Designing a nanobody against a cupin from Alphaproteobacteria

Target cupin: MVLSFITSTPALADNQAGSDYARVVPVTKTEQTVTGQQIVYPAGNPNITSVVVTLQPGEETGRHLHSVPTFGYILDGELAISYEGSPEKTFKAGDGFVEALHTWHNGRAVGEKPVRILAVFIGSDAAPAVTRP

Starting nanobody, numbered sequentially along the chain: QVQLQESGGGLVQPGGSLRLSCAASGSTEEVLRNGWYRQDPGKGRELVALIYSDGSTNYAGSVKGRFTISRDNAKNTVYLEMSSLKPEDTAVYYCNALILINKVLNVEFWGQGTQVTVSS

All structures and outcomes here come from computation, not from experiment.

The first candidate carries p.Glu108Pro in the nanobody's CDR3 loop. Glu108 rests against target Pro128 and Thr131, hydrogen-bonds to Thr131, and forms backbone hydrogen bonds with Val130 and Arg132. The modelled interface deteriorates sharply, so the starting sequence remains the working design. No reliable binding pose emerges. Proline lacks an amide hydrogen and restricts the backbone, which probably disrupts the strand-like pairing.

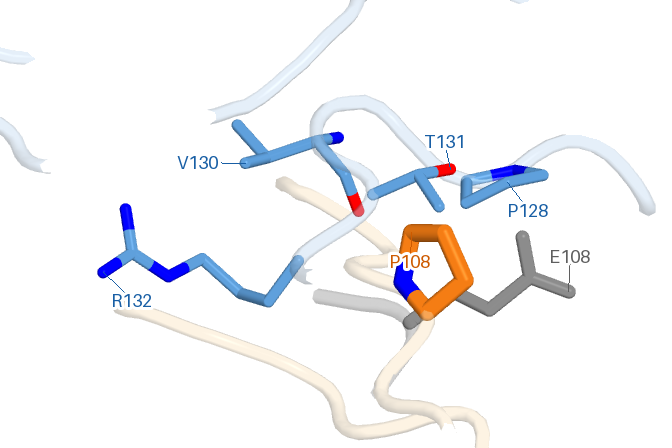
The p.Glu108Pro variant overlaid on the earlier pose, with the old side chain gray, the new one orange, and target Pro128, Val130, Thr131 and Arg132 blue. Throughout, dashed lines are the polar contacts of just the one model drawn; some don't hold up in repeat predictions, and the text doesn't count them.

Next is p.Asn106Phe, at a residue whose backbone pairs with target Ala129 and Val130. Computed binding goes down, and Asn106 stays. The variant cannot be placed with confidence, but a bulky aromatic ring may fit poorly beside the paired backbones.

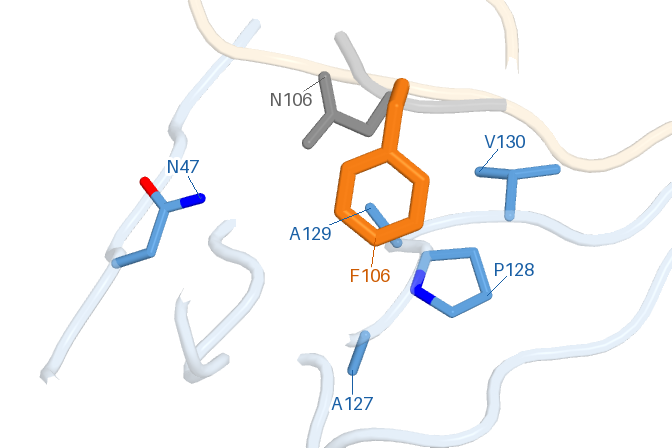
The p.Asn106Phe variant overlaid on the earlier pose, near target Pro128, Ala129 and Val130.

Another candidate combines p.Arg33Leu, p.Leu98Arg, p.Leu105His and p.Glu108Ser. Arg33 in CDR1 grazes target Ala126, Leu98 touches target Pro128, Leu105 lies against target Phe121 and Val130, and Glu108 makes the contacts already described. Computed binding drops steeply, and all four are discarded. The pose is uncertain. Putting polar side chains on nonpolar surfaces is a plausible cost, although no single mutation can be blamed.

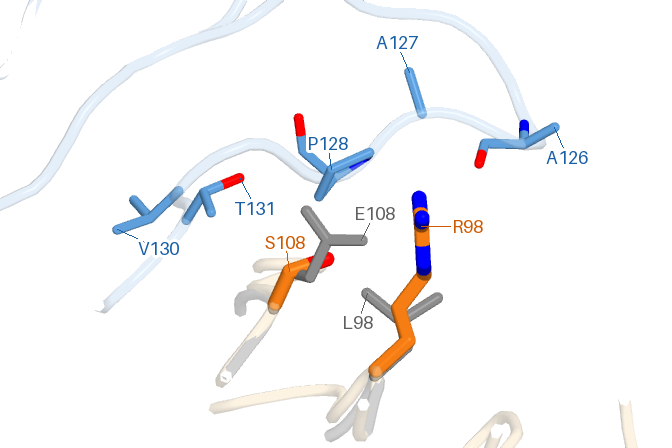
Mutations p.Glu108Ser and p.Leu98Arg overlaid on the earlier pose, near target Ala126, Pro128 and Thr131.

With p.Leu105Met, only the residue facing target Phe121 and Val130 changes. The modelled interface holds about level, and the working design keeps leucine. Methionine touches the same partners, suggesting that this patch tolerates another hydrophobic side chain of similar size.

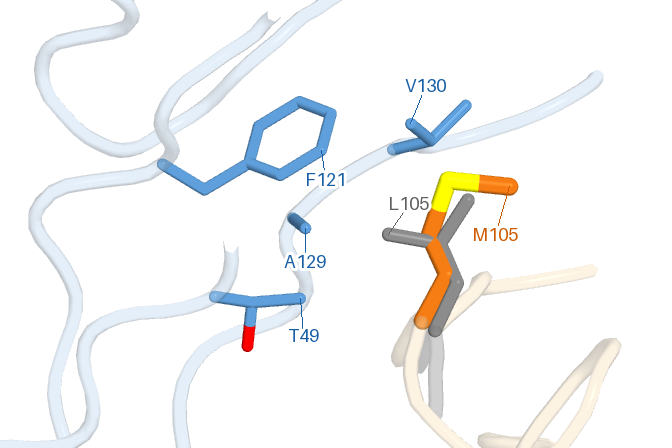
Mutation p.Leu105Met beside target Phe121 and Val130.

Now consider p.Ile101Arg, p.Lys103Arg, p.Val104Ile and p.Asn106Pro together. Ile101 and Lys103 have no lasting target contact, Val104 brushes target Thr49 and Val51, and Asn106 supplies backbone pairing. The modelled interface deteriorates greatly, and the set is dropped. No dependable pose results. Proline at 106 is a likely culprit because it removes a backbone hydrogen-bond donor, but it is not tested alone.

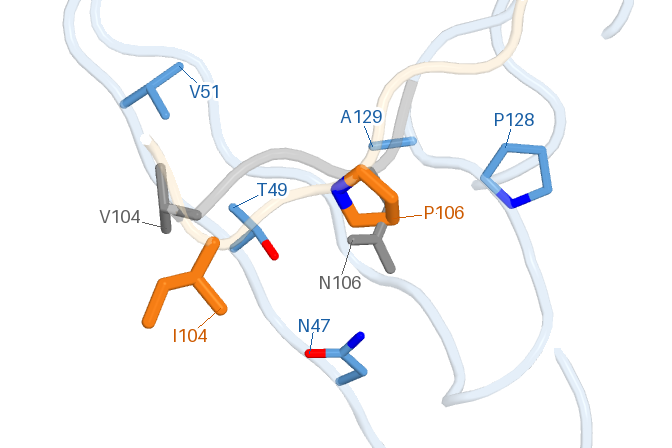
Mutations p.Asn106Pro and p.Val104Ile overlaid on the earlier pose, near target Thr49, Val51 and Ala129.

The pair p.Ile101Glu and p.Leu105Ile alters an unengaged isoleucine and the leucine on target Phe121 and Val130. Computed binding goes up markedly, and this becomes the working design. Glu101 forms a salt bridge with target Arg132, while Ile105 sits against target Val51 and Phe121. Both charge pairing and the fit of a differently branched side chain may contribute; their shares cannot be separated.

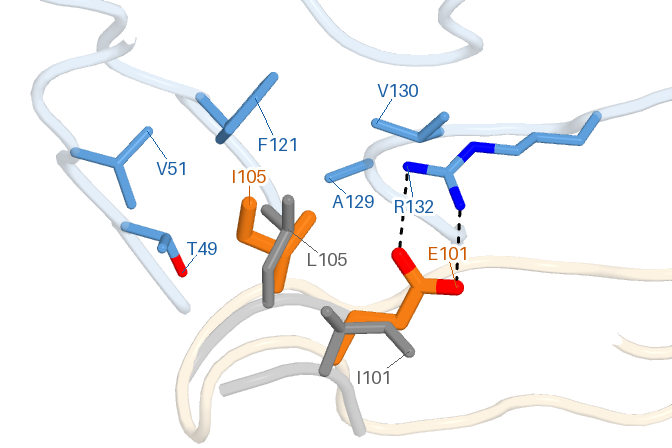
Mutations p.Leu105Ile and p.Ile101Glu with target Val51, Phe121 and Arg132.

Mutation p.Asn106Lys revisits the residue paired with target Ala129 and Val130. Computed binding is essentially unchanged, so the candidate is set aside. Lysine preserves the pairing and adds a hydrogen bond to the backbone of target Asp125. An added bond need not bring a net gain, perhaps because it replaces bonds to water.

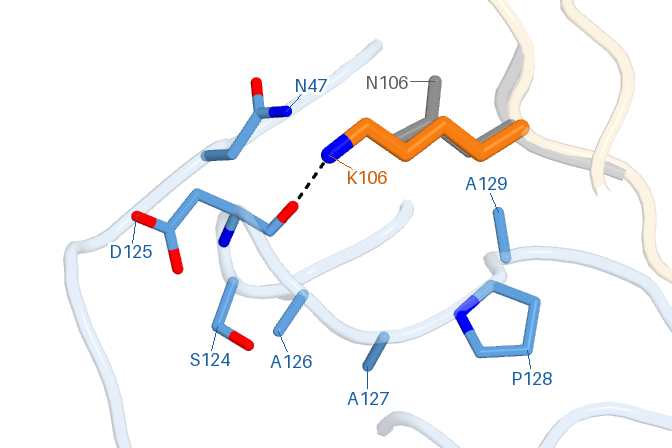
Mutation p.Asn106Lys near target Ser124, Asp125 and Ala129.

The same p.Asn106Lys now comes with p.Thr28Ile, p.Asn102Phe and p.Phe109Tyr. Asn106 pairs with the target backbone, Thr28 and Asn102 make no persistent contact, and Phe109 leans on target Arg132. The modelled interface improves, and all four enter the working design. Lys106 retains the pairing, Tyr109 still meets Arg132, and Ile28 and Phe102 remain unengaged, while the Glu101 salt bridge disappears. These contacts do not explain the gain.

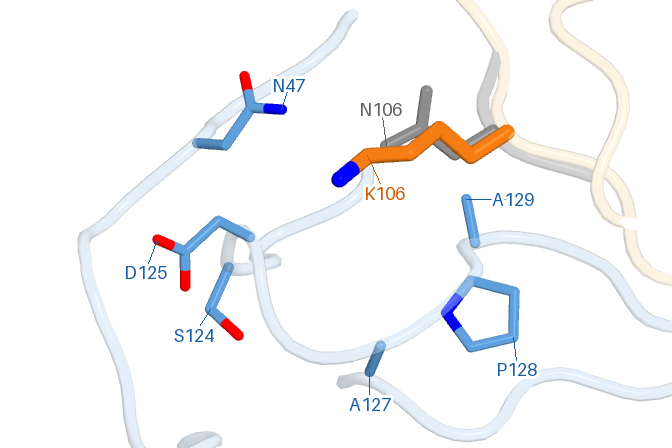
Mutation p.Asn106Lys in the combined candidate, near target Asp125, Pro128 and Ala129.

The following candidate has p.Ile105Phe, p.Lys106Pro, p.Val107Ile and p.Tyr109Trp. Ile105 touches target Val51 and Phe121, Lys106 pairs with the target backbone, Val107 contacts target Val130 and Arg132, and Tyr109 also meets that arginine. Computed binding goes far down, and none is kept. The model finds no trustworthy pose. Proline may again break the pairing, and the three larger side chains could add crowding.

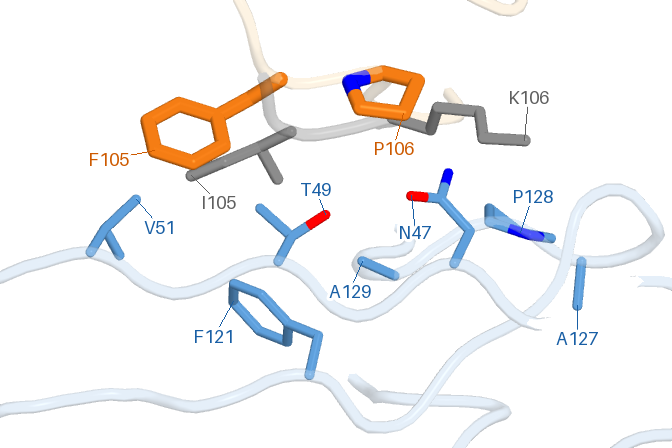
Mutations p.Ile105Phe and p.Lys106Pro overlaid on the earlier pose, near target Val51, Phe121 and Ala129.

In CDR2, p.Asn58Lys changes a residue with no stable target contact. The modelled interface is about as good as before, and Asn58 is retained. Lysine finds no partner either, presumably because it lies too far from the target.

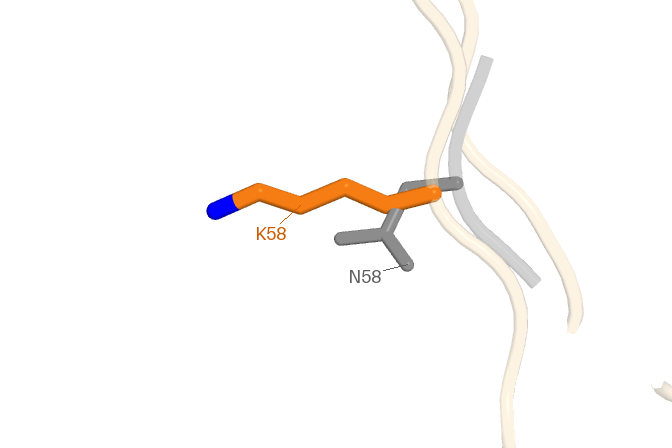
Mutation p.Asn58Lys, with no target residue close enough to draw.

Back in CDR3, p.Leu98Trp replaces the leucine resting on target Pro128. Computed binding goes up, and the working design takes on Trp98. Its broad ring covers target Ala126, Ala127 and Pro128. Elsewhere, Glu101 regains its salt bridge and Lys106 now also touches target Pro128. This single mutation earns the credit, probably by covering more of a nonpolar loop whose small side chains leave room for it.

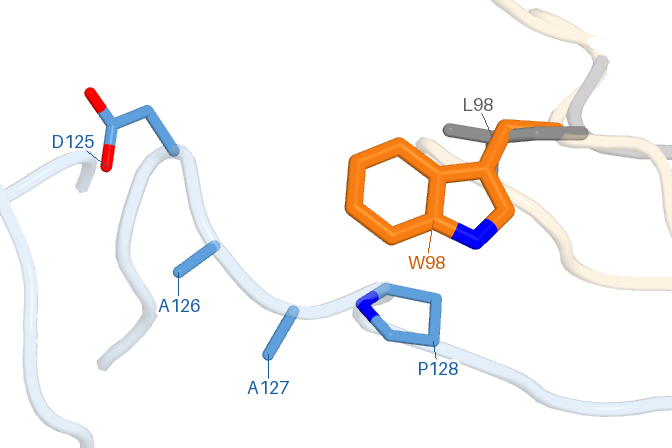
Mutation p.Leu98Trp beside target Ala126, Ala127 and Pro128.

Next come p.Lys106Leu and p.Glu108Tyr. Both original residues pair with the target backbone and touch its Pro128. Lys106 by now also hydrogen-bonds to the backbone of target Ser124 and Ala127, and Glu108 to target Thr131. The modelled interface deteriorates severely, and the pair is rejected. Without a reliable pose, lost polar bonds and awkward bulk are only possible explanations.

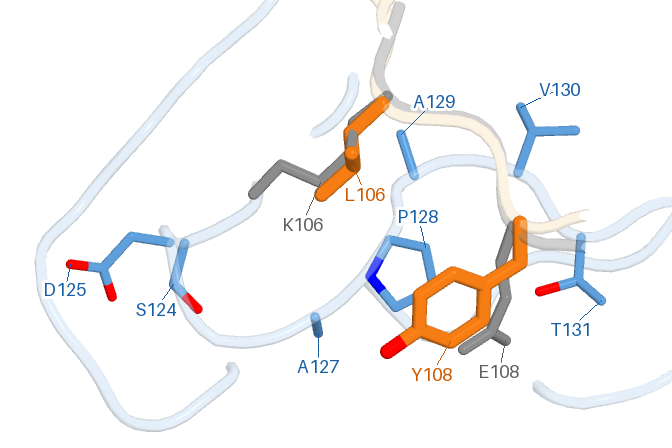
Mutations p.Lys106Leu and p.Glu108Tyr near target Ser124, Ala127, Pro128 and Thr131.

A further candidate joins p.Trp98Leu, p.Glu101Ile, p.Val104Ile and p.Tyr109Phe. Trp98 covers target Ala126 to Pro128, Val104 now rests on target Thr49, and Glu101 and Tyr109 engage target Arg132. Computed binding falls a long way, leaving the working design as it is. Leu98 reaches only Pro128, the salt bridge is gone, and Lys106 loses its contacts with target Ala127 and Pro128. Ile104 adds target Val51, and Phe109 still meets Arg132. Reduced loop coverage and lost charge pairing probably outweigh the extra packing.

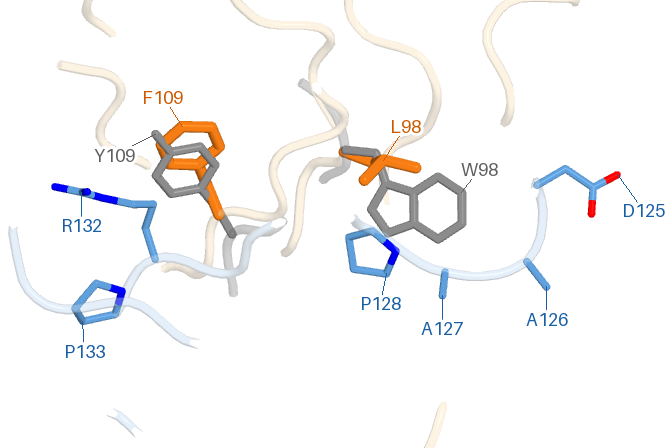
Mutations p.Trp98Leu and p.Tyr109Phe with target Ala126, Ala127, Pro128 and Arg132.

Mutations p.Val104Leu and p.Lys106Arg change the valine on target Thr49 and the lysine bonded to target Ser124 and Ala127. The modelled interface deteriorates, and neither is adopted. Yet the earlier contacts persist, with Leu104 adding target Val51 and Arg106 adding target Asp125. The contacts offer no clear reason for the decline.

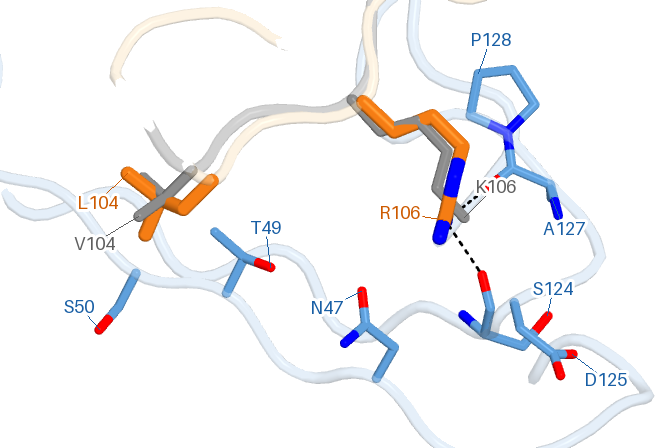
Mutations p.Lys106Arg and p.Val104Leu near target Thr49, Ser124 and Asp125.

Now take p.Ile105Val with p.Glu108Leu. Ile105 at this stage touches target Val51, Phe121 and Val130, while Glu108 has its packing, backbone pairing and hydrogen bond to target Thr131. Computed binding goes down, so both are left behind. The smaller Val105 reaches only Phe121, and Leu108 keeps the packing and pairing but loses the Thr131 bond. Either loss, or both, could be responsible.

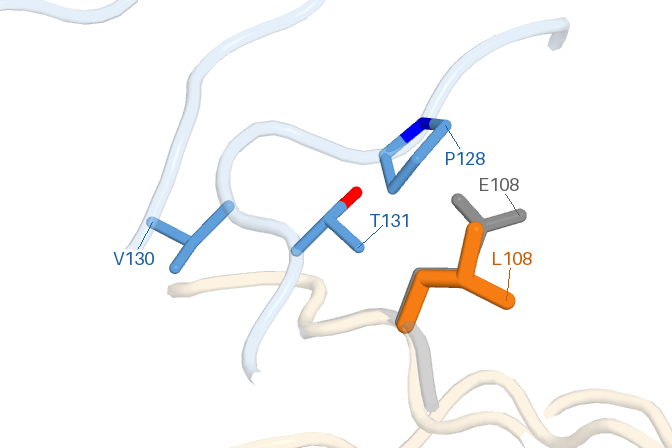
Mutation p.Glu108Leu beside target Pro128, Val130 and Thr131.

On its own, p.Lys106Arg exchanges the lysine that engages target Ser124 and Ala127 through Val130. Computed binding stays about the same, and lysine remains. Arginine makes the same contacts, as suits another long, positively charged donor. This suggests that the decline with p.Val104Leu and p.Lys106Arg comes from the leucine or from the combination.

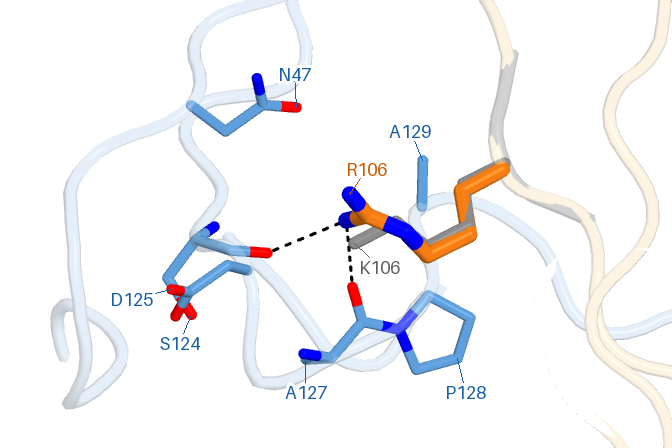
Mutation p.Lys106Arg near target Ser124, Ala127, Pro128 and Ala129.

The best design overall carries p.Thr28Ile, p.Leu98Trp, p.Ile101Glu, p.Asn102Phe, p.Leu105Ile, p.Asn106Lys and p.Phe109Tyr. Its interface is confidently modelled, and its predicted binding is far better than at the start.

Final sequence: QVQLQESGGGLVQPGGSLRLSCAASGSIEEVLRNGWYRQDPGKGRELVALIYSDGSTNYAGSVKGRFTISRDNAKNTVYLEMSSLKPEDTAVYYCNAWILEFKVIKVEYWGQGTQVTVSS

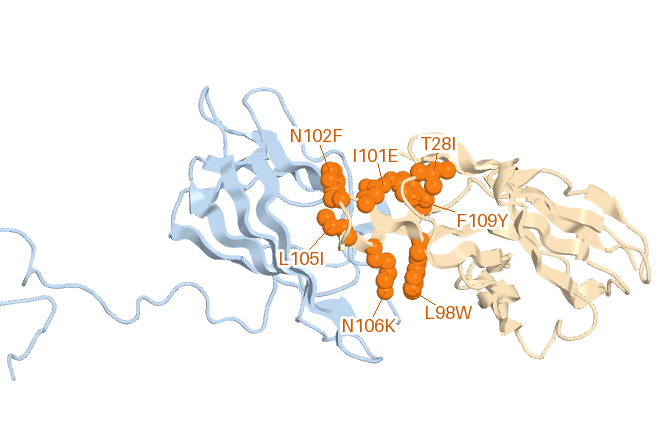
The final complex, with the target pale blue, the nanobody pale orange, and side chains that differ from the start as orange spheres.

For this target, the predictions favor a CDR3 that pairs its backbone, through positions 106 and 108, with target Ala129, Val130 and Arg132. Around that pairing, they favor tryptophan at 98 over the target's Ala126 to Pro128 loop and a medium hydrophobic residue such as isoleucine at 105 against target Phe121. The preferred model places Val104 on target Thr49 and surrounds target Arg132 with an acid at 101, valine at 107 and an aromatic ring at 109. Lysine or arginine suits 106, where either reaches the target's backbone, and glutamate suits 108 beside target Thr131.

The predictions disfavor proline or large hydrophobic residues at 106 and 108, and combinations that make 98 and 105 polar, shrink either one, or enlarge 104. Several of these preferences rest on grouped mutations and are therefore less certain than the predicted benefit of Trp98.